# Design review: a nanobody against a bacterial DUF1937 domain-containing protein

The starting design was a nanobody that met its target, a bacterial DUF1937 domain-containing protein, mainly through CDR2 and CDR3. All structures and binding effects described here were computed, not measured.

Target sequence: MIYLASPYSHADPEIREKRFRNVCIAAARLIRAEHVVFSPIAHGHPIAEHGLPSDWQYWERHDREQLKRCDEVVVLMLDGWRESVGVQAEIRIAGELGKPVWYVAPDWSPTLATVATEGKC

Starting nanobody: EVQLVESGGGLVQPGGSLTLSCAASGFTFSDYLMAWYRQAPGKKRELVAFILPDGYYQYMDSVKGRFTISRDNAKNSVYLQMNSLRAEDTAVYYCAAQLLYYLYRSWGQGTLVTVSS

Predicted starting complex, target first:
Amino acid sequence: MIYLASPYSHADPEIREKRFRNVCIAAARLIRAEHVVFSPIAHGHPIAEHGLPSDWQYWERHDREQLKRCDEVVVLMLDGWRESVGVQAEIRIAGELGKPVWYVAPDWSPTLATVATEGKC
Amino acid sequence: EVQLVESGGGLVQPGGSLTLSCAASGFTFSDYLMAWYRQAPGKKRELVAFILPDGYYQYMDSVKGRFTISRDNAKNSVYLQMNSLRAEDTAVYYCAAQLLYYLYRSWGQGTLVTVSS
């Protein structure tokens, strides 16, 4: 099971919405490749519209519990991922738990067939 | 197919220095995150440092200020300069290449670093 980490928080709500859409695209690519995926942003963004805060401090406990149940972390390197408090915390938590971390570019090929996870040709 | 060849390991005294090199072939080097991992006896393989194609890098906390990762895209090579070596740095060091567009990582054969009096 993959924990898909990505940046979210920004002062501009259009950037938050764009970050949400982009992580949903990345999650769909992983699911098409037959991975089981949890994205804290794809999960939390629509739920927070029902009267919850959207900041890392509020969601940390929820997201940490989901990360513990995942086998590996994939970092989607959207603009701002290095400065994201949530993404950097998730990388640190994965290191503490001994879980593999992968880094992926946001501009995956539209002709992607199957993602090779362990170097299979 | 990605091929990674490490060199530069050896025996060194505490406080000493070594430079590890990794020559890469069989791929478009600019599509890869390059990294050094290490595995001490009886421990899991752990990330030491990584470097992106554009030069961004990150280190594990225990090696910050002592180790420097660099890459030469013209030579398809990645380097780890290790200074102020300690006994706990004794491990097999592995070069790794992670493709940025797929969940794919390739490994070198490893080079042994021994820090001992």
């Amino acid at each position: 099971m993959i924990y898909l980490a990505s940046p979210y928080s920004h002062a501009d709500p259009e950037i938050r919405e764009k970050r949400f859409r982009n992580v949903c695209i990345a999650a769909a690519r992983l699911i098409r490749a037959e991975h089981v995926v949890f994205s804290p942003i794809a999960h939390g963004h629509p739920i927070a519209e029902h009267g919850l805060p959207s900041d890392w401090q509020y969601w940390e406990r929820h997201d940490r519990e989901q990360l513990k149940r995942c086998d590996e972390v994939v970092v989607l390197m959207l603009d701002g991922w290095r400065e994201s408090v949530g993404v950097q915390a998730e990388i640190r938590i994965a290191g503490e738990l001994g879980k593999p971390v992968w880094y992926v570019a946001p501009d995956w090929s539209p002709t992607l067939a199957t993602v090779a996870t362990e170097g299979k040709c | 197919e990605v091929q990674l060849v490490e060199s530069g390991g050896g025996l060194v005294q505490p406080g000493g220095s070594l430079t590890l090199s990794c020559a890469a072939s069989g791929f478009t080097f600019s599509d890869y995150l390059m990294a050094w991992y290490r595995q001490a006896p009886g421990k899991k393989r752990e990330l030491v440092a990584f470097i992106l194609p554009d030069g961004y890098y990150q280190y594990m906390d225990s090696v910050k200020g002592r180790f420097t990762i660099s890459r030469d895209n013209a030579k398809n090579s990645v380097y780890l300069q290790m200074n102020s070596l300690r006994a706990e740095d004794t491990a097999v060091y592995y070069c790794a290449a992670q493709l940025l567009y797929y969940l794919y990582r390739s490994w070198g054969q490893g080079t042994l670093v021994t820090v001992s009096s």

Numbering is sequential along each chain. CDR3 lay along a target strand, where binder Arg105, Gln98 and Leu100 hydrogen-bonded to the backbone of target Val101, Tyr103 and Ala105, respectively. Binder Leu33 and Phe50 rested against target Tyr103, while binder Leu52 and Tyr56 covered target Met77, Trp81 and Arg82.

## L100I + Y102S

L100I + Y102S scored below the starting design, which remained the template. Binder Leu100 had paired its backbone with target Ala105, and binder Tyr102 had leaned on target Leu112. Serine offers little to a leucine, but the mutant could not be placed reliably, so the cause is uncertain.

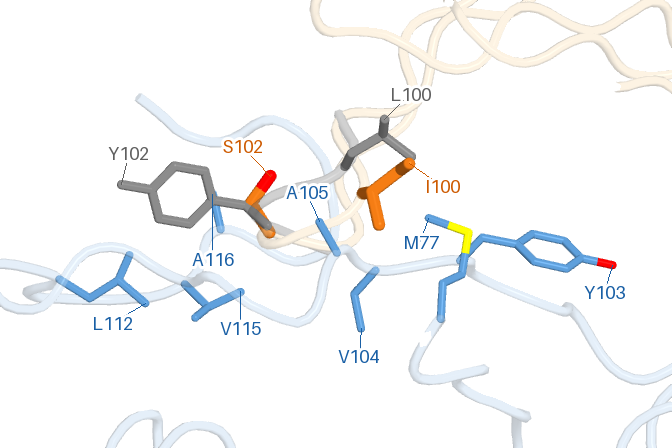
L100I + Y102S on the template's pose, with old side chains gray, new ones orange, and target residues, including Ala105 and Leu112, blue. Dashes in these pictures mark polar contacts in a single prediction; the discussion ignores those that don't recur across predictions.

## L99V + L100G

L99V + L100G was a far poorer predicted binder, with no dependable pose. Binder Leu99 had only grazed target Tyr103, so suspicion falls on the glycine, whose flexibility may have loosened the backbone pairing with target Ala105.

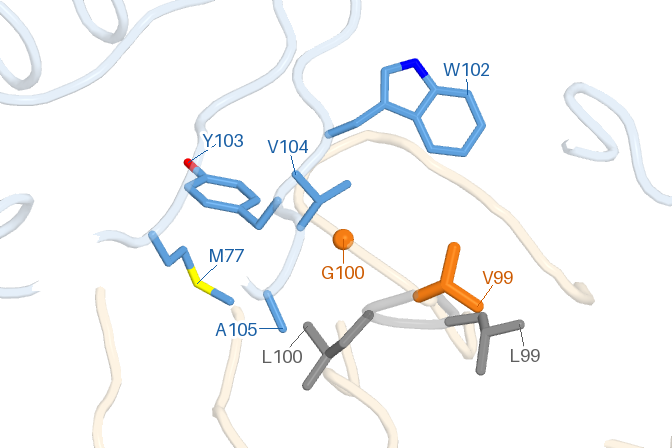
L99V + L100G on the template's pose, beside target Met77, Tyr103 and Ala105.

## Q98F + R105V

Q98F + R105V was strongly disfavored by the calculation. Binder Gln98 and Arg105 had both touched target Trp102 and hydrogen-bonded to the neighboring backbone. The mutant's position was unresolved, but neither new side chain can form such bonds.

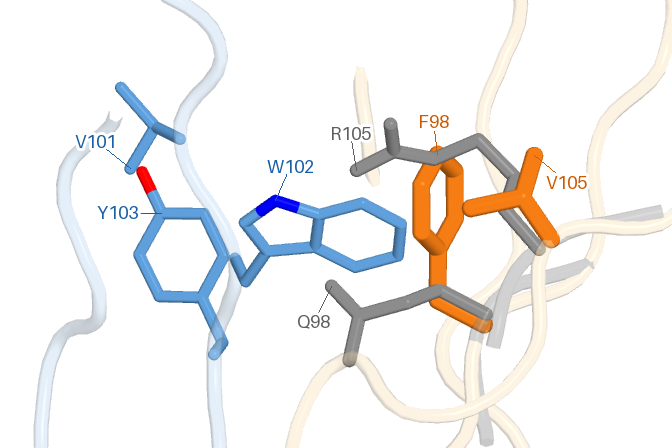
Q98F + R105V on the template's pose, along target Val101, Trp102 and Tyr103.

## Y57T + L99E

Y57T + L99E came out ahead in the prediction and became the template. Binder position 57 had no persistent target contact before or after, and Glu99 gave up the leucine's faint touch on target Tyr103. Elsewhere, binder Leu100 gained packing against target Met77 and binder Tyr101 against target Trp108, while binder Gln98 lost its packing against target Tyr103. The benefit may have been indirect, through a resettling of CDR3, and cannot be assigned to either replacement.

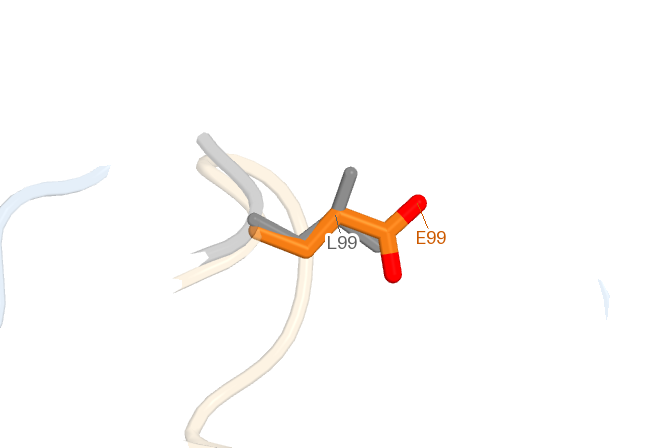
L99E, with no target residue near enough to be drawn.

## D31E + Y102R

D31E + Y102R scored above the template and was carried forward on top of Y57T + L99E. Neither acid at binder position 31 steadily engaged the target. Binder Tyr102 had by now only brushed target Leu112 and Ala113, and the arginine touched target Trp102 and Trp108 just as lightly. Its neighbors may explain the gain: binder Tyr101 added a backbone hydrogen bond to target Trp108, and binder Tyr104 settled against target Gly119.

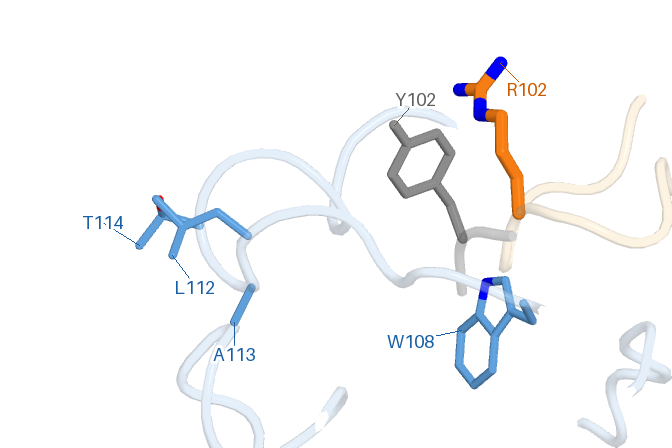
Y102R near target Trp108, Leu112 and Ala113.

## Y56Q + Q98L

Y56Q + Q98L fell far behind the new template in the prediction and lacked a credible pose. Binder Tyr56 had lain against target Trp81 and Arg82, both good partners for an aromatic ring. The mutant removed that ring along with the amide of binder Gln98, which suited the backbone of target Tyr103.

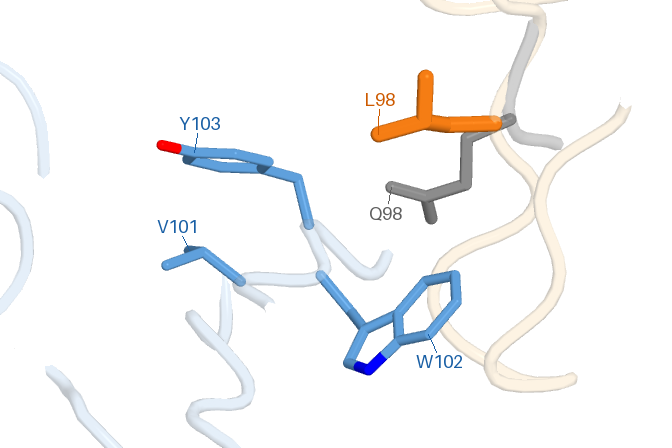
Q98L on the template's pose, next to target Trp102 and Tyr103.

## Q58I + Y104Q

Q58I + Y104Q was predicted to destabilize the complex greatly. Binder Gln58 had hydrogen-bonded to target Gln88, and binder Tyr104 had covered target Glu118 and Gly119. No reliable structure emerged, but isoleucine has no polar group for that bond, and glutamine lacks a broad ring to lay over a glycine.

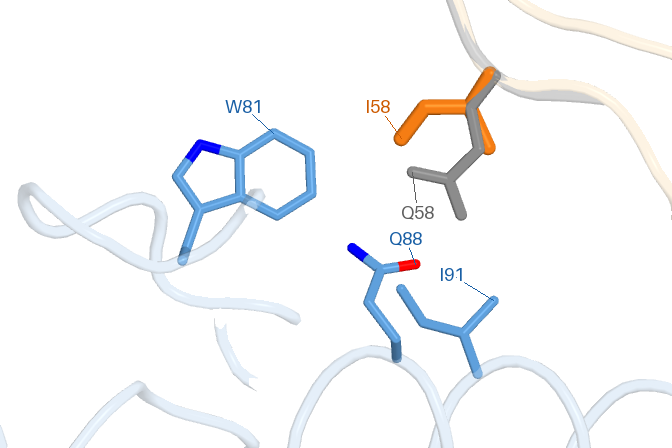
Q58I on the template's pose, facing target Trp81, Gln88 and Ile91.

## Y101V + R105V

Y101V + R105V scored far below the template, and its placement was uncertain. Binder Tyr101 had spanned target Ala105, Asp107 and Trp108, hydrogen-bonding to the latter two. Short, nonpolar valines probably could neither cover this loop nor replace the bond from binder Arg105 to target Val101.

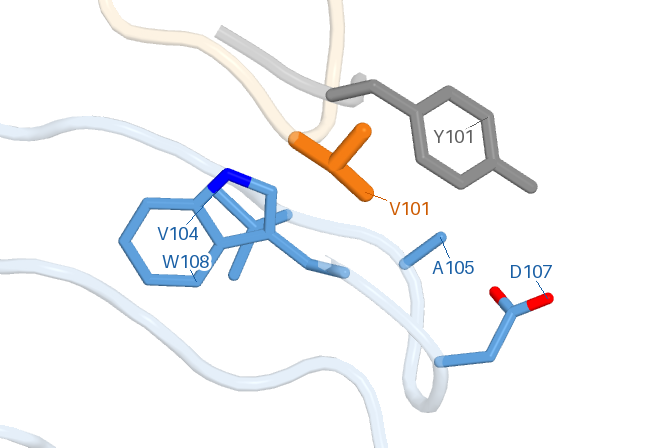
Y101V on the template's pose, by target Ala105, Asp107 and Trp108.

## Q58N + L100I

The calculation heavily disfavored Q58N + L100I and gave it no trustworthy pose. Both replacements were conservative, yet asparagine may fall short of target Gln88, and isoleucine branches nearer the backbone, where it may fit target Met77 less well than leucine did.

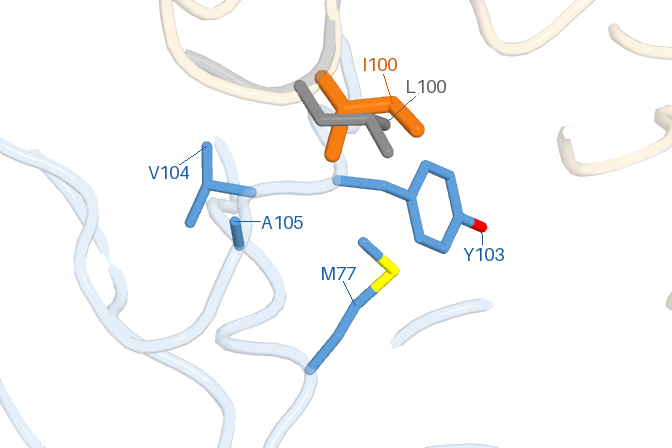
L100I on the template's pose, near target Met77 and Ala105.

## L52M + Q58N

L52M + Q58N was a much poorer predicted binder. Binder Leu52 had nestled against target Met77 and Trp81. A more flexible methionine may suit that hydrophobic patch less well, or the shorter amide may have missed target Gln88; the modelled pose was too doubtful to decide.

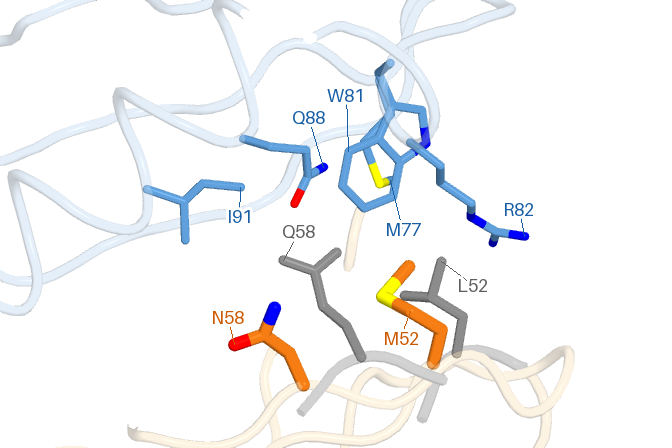
L52M + Q58N with target Met77, Trp81 and Gln88.

## D54G + R105Y

D54G + R105Y came out far behind in the prediction, with no settled binding mode. Glycine removed the charge through which binder Asp54 had formed a salt bridge with target Arg82. Tyrosine probably could not reproduce the arginine's hydrogen bond to the backbone of target Val101.

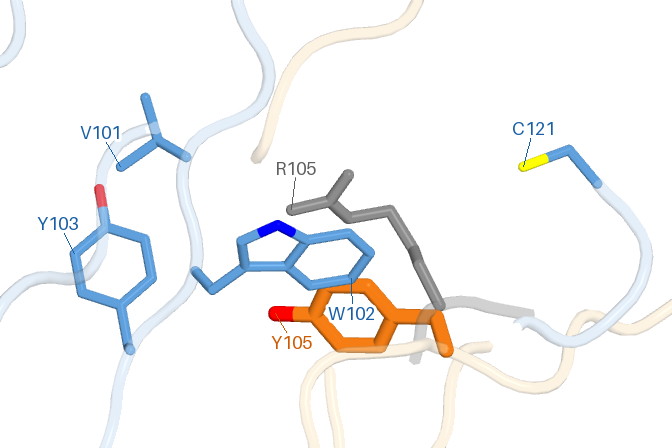
R105Y beside target Val101, Trp102 and Cys121.

## Q98Y + L103Y

Q98Y + L103Y scored far below the template. Binder Leu103 had sat among target Val74, Trp102 and Trp108, a hydrophobic cluster well suited to leucine. Tyrosines here and in place of binder Gln98 may have crowded target Trp102, although the new contacts could not be established.

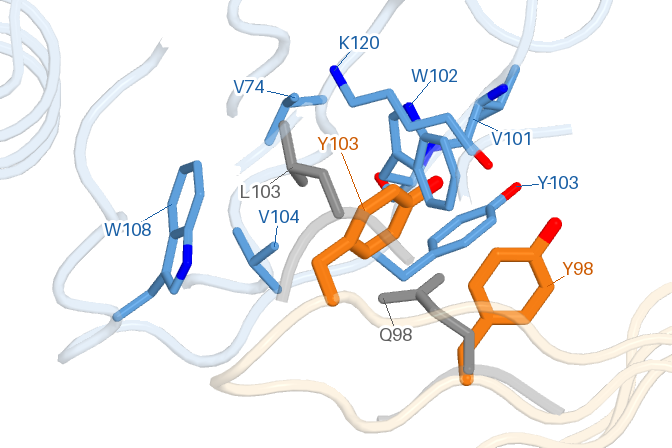
Q98Y + L103Y on the template's pose, among target Val74, Trp102 and Trp108.

## L33Q + L100W

L33Q + L100W was predicted to destabilize the complex severely and yielded no convincing pose. Glutamine put a polar group where binder Leu33 had met the ring of target Tyr103, and tryptophan may have been too large beside target Met77.

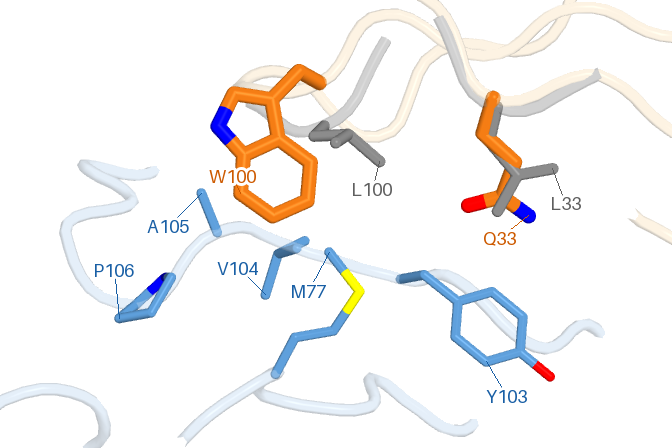
L33Q + L100W on the template's pose, against target Met77 and Tyr103.

## L100I + Y104L

L100I + Y104L was strongly disfavored by the calculation. Its geometry was unclear, but both new side chains were hydrophobic, which suggests that shape mattered against target Met77, against target Glu118 and Gly119, or at both sites.

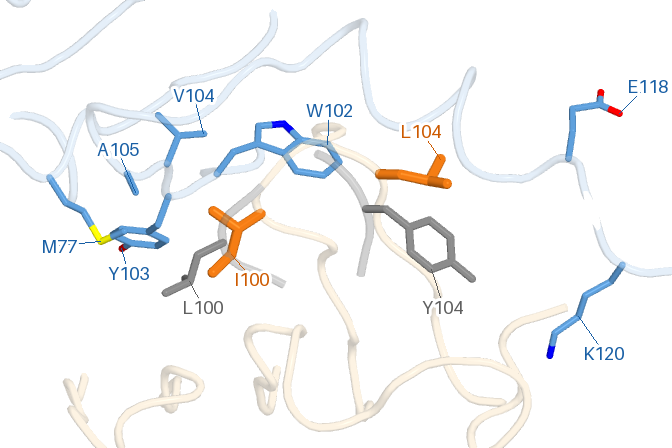
L100I + Y104L with target Met77, Ala105 and Glu118.

## L33W + D54T

L33W + D54T made a far poorer predicted binder that could not be positioned with confidence. Neutral threonine cannot keep a salt bridge to target Arg82, and tryptophan may have overfilled the leucine's space beside target Tyr103.

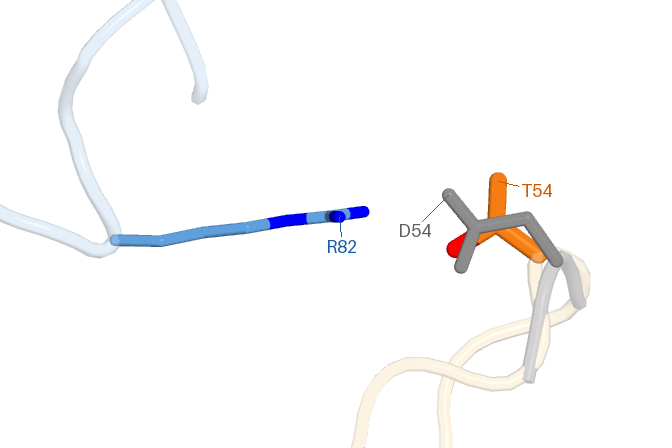
D54T on the template's pose, opposite target Arg82.

## Q98N + L100I

The prediction put Q98N + L100I far behind, without a firm pose. The original residues had hydrogen-bonded to the backbone of target Tyr103 and Ala105. A shorter amide and a differently branched side chain may have disturbed that alignment.

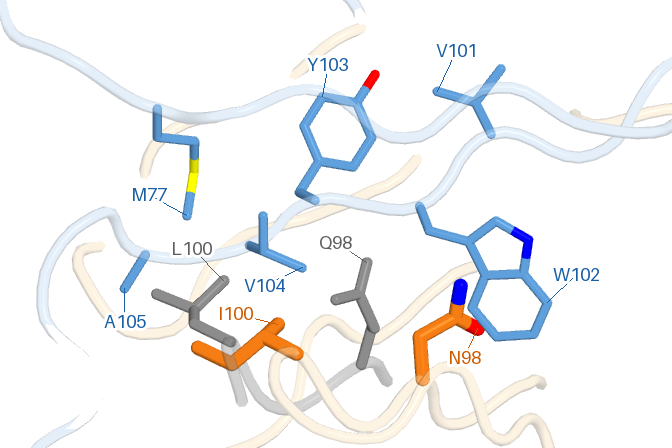
Q98N + L100I along target Trp102, Tyr103 and Ala105.

## F50W + R105W

F50W + R105W scored far below the template, its arrangement undetermined. Binder Phe50 had fitted against target Trp81 and Tyr103, where a larger ring may not fit. The other tryptophan was probably a poor substitute for arginine's flexible reach to the backbone of target Val101.

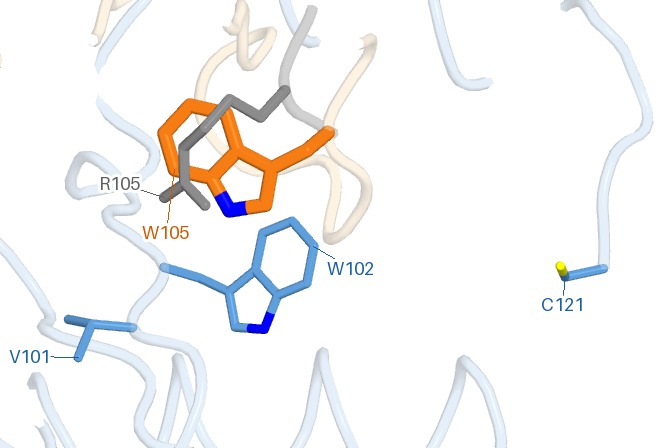
R105W near target Val101, Trp102 and Cys121.

## L100V + Y104S

L100V + Y104S was predicted to destabilize the complex greatly, and the nanobody shifted. Binder Val100 lay against target Val104 and Trp108, in place of the leucine's contacts with target Met77 and Ala105. Binder Ser104 only skimmed target Trp102 instead of covering target Glu118 and Gly119, and binder Tyr101 lost its hydrogen bond to target Asp107. The smaller side chains apparently could not hold CDR3 in its earlier position.

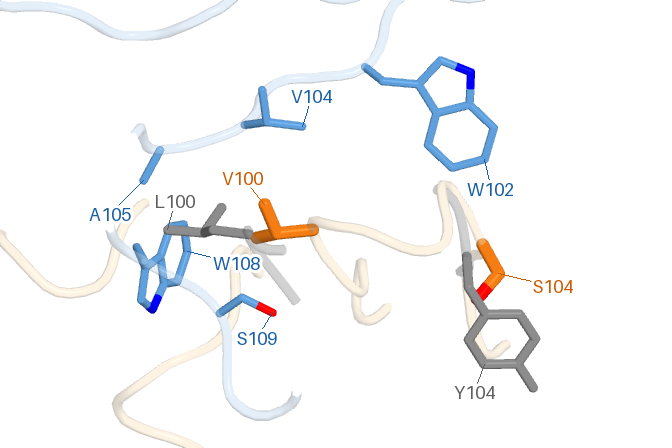
L100V + Y104S, with the template laid onto the mutant's pose, near target Trp102, Val104 and Trp108.

## The best-ranked design

The top variant carried D31E + Y57T + L99E + Y102R. It was a far better predicted binder than the start, with a moderately confident interface.

Final nanobody: EVQLVESGGGLVQPGGSLTLSCAASGFTFSEYLMAWYRQAPGKKRELVAFILPDGYTQYMDSVKGRFTISRDNAKNSVYLQMNSLRAEDTAVYYCAAQELYRLYRSWGQGTLVTVSS

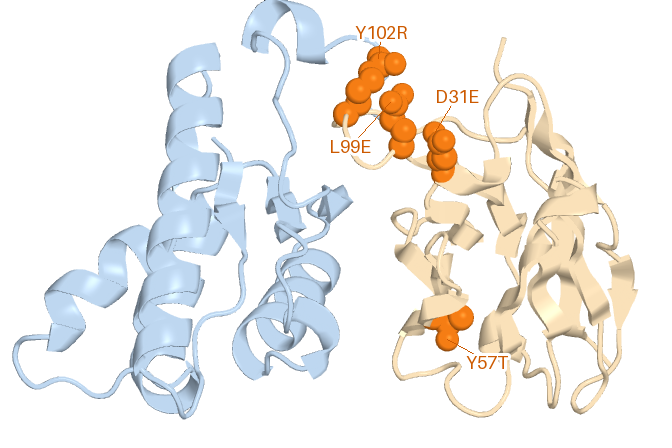
The final complex, with the target pale blue, the binder pale orange, and side chains differing from the start as orange spheres.

## What this target wants from a binder

The predictions favored a CDR3 that hydrogen-bonds to the target backbone from Val101 to Ala105, using the long polar side chains of binder Gln98 and Arg105 and the backbone of binder Leu100. They also favored leucines at binder positions 100 and 103 for hydrophobic patches, and tyrosines at 101 and 104 for the target's loops. Outside CDR3, binder Leu33, Phe50, Leu52 and Tyr56 supplied hydrophobic and aromatic packing, while binder Asp54 and Gln58 offered an acid to target Arg82 and an amide to target Gln88.

Favored replacements lay at binder positions with little or no target contact. The calculations argue against shortening the polar anchors, removing the tyrosine rings at the contacts above, or changing the size or branching of the buried leucines. Because replacements always came in pairs, each single-position preference remains an inference.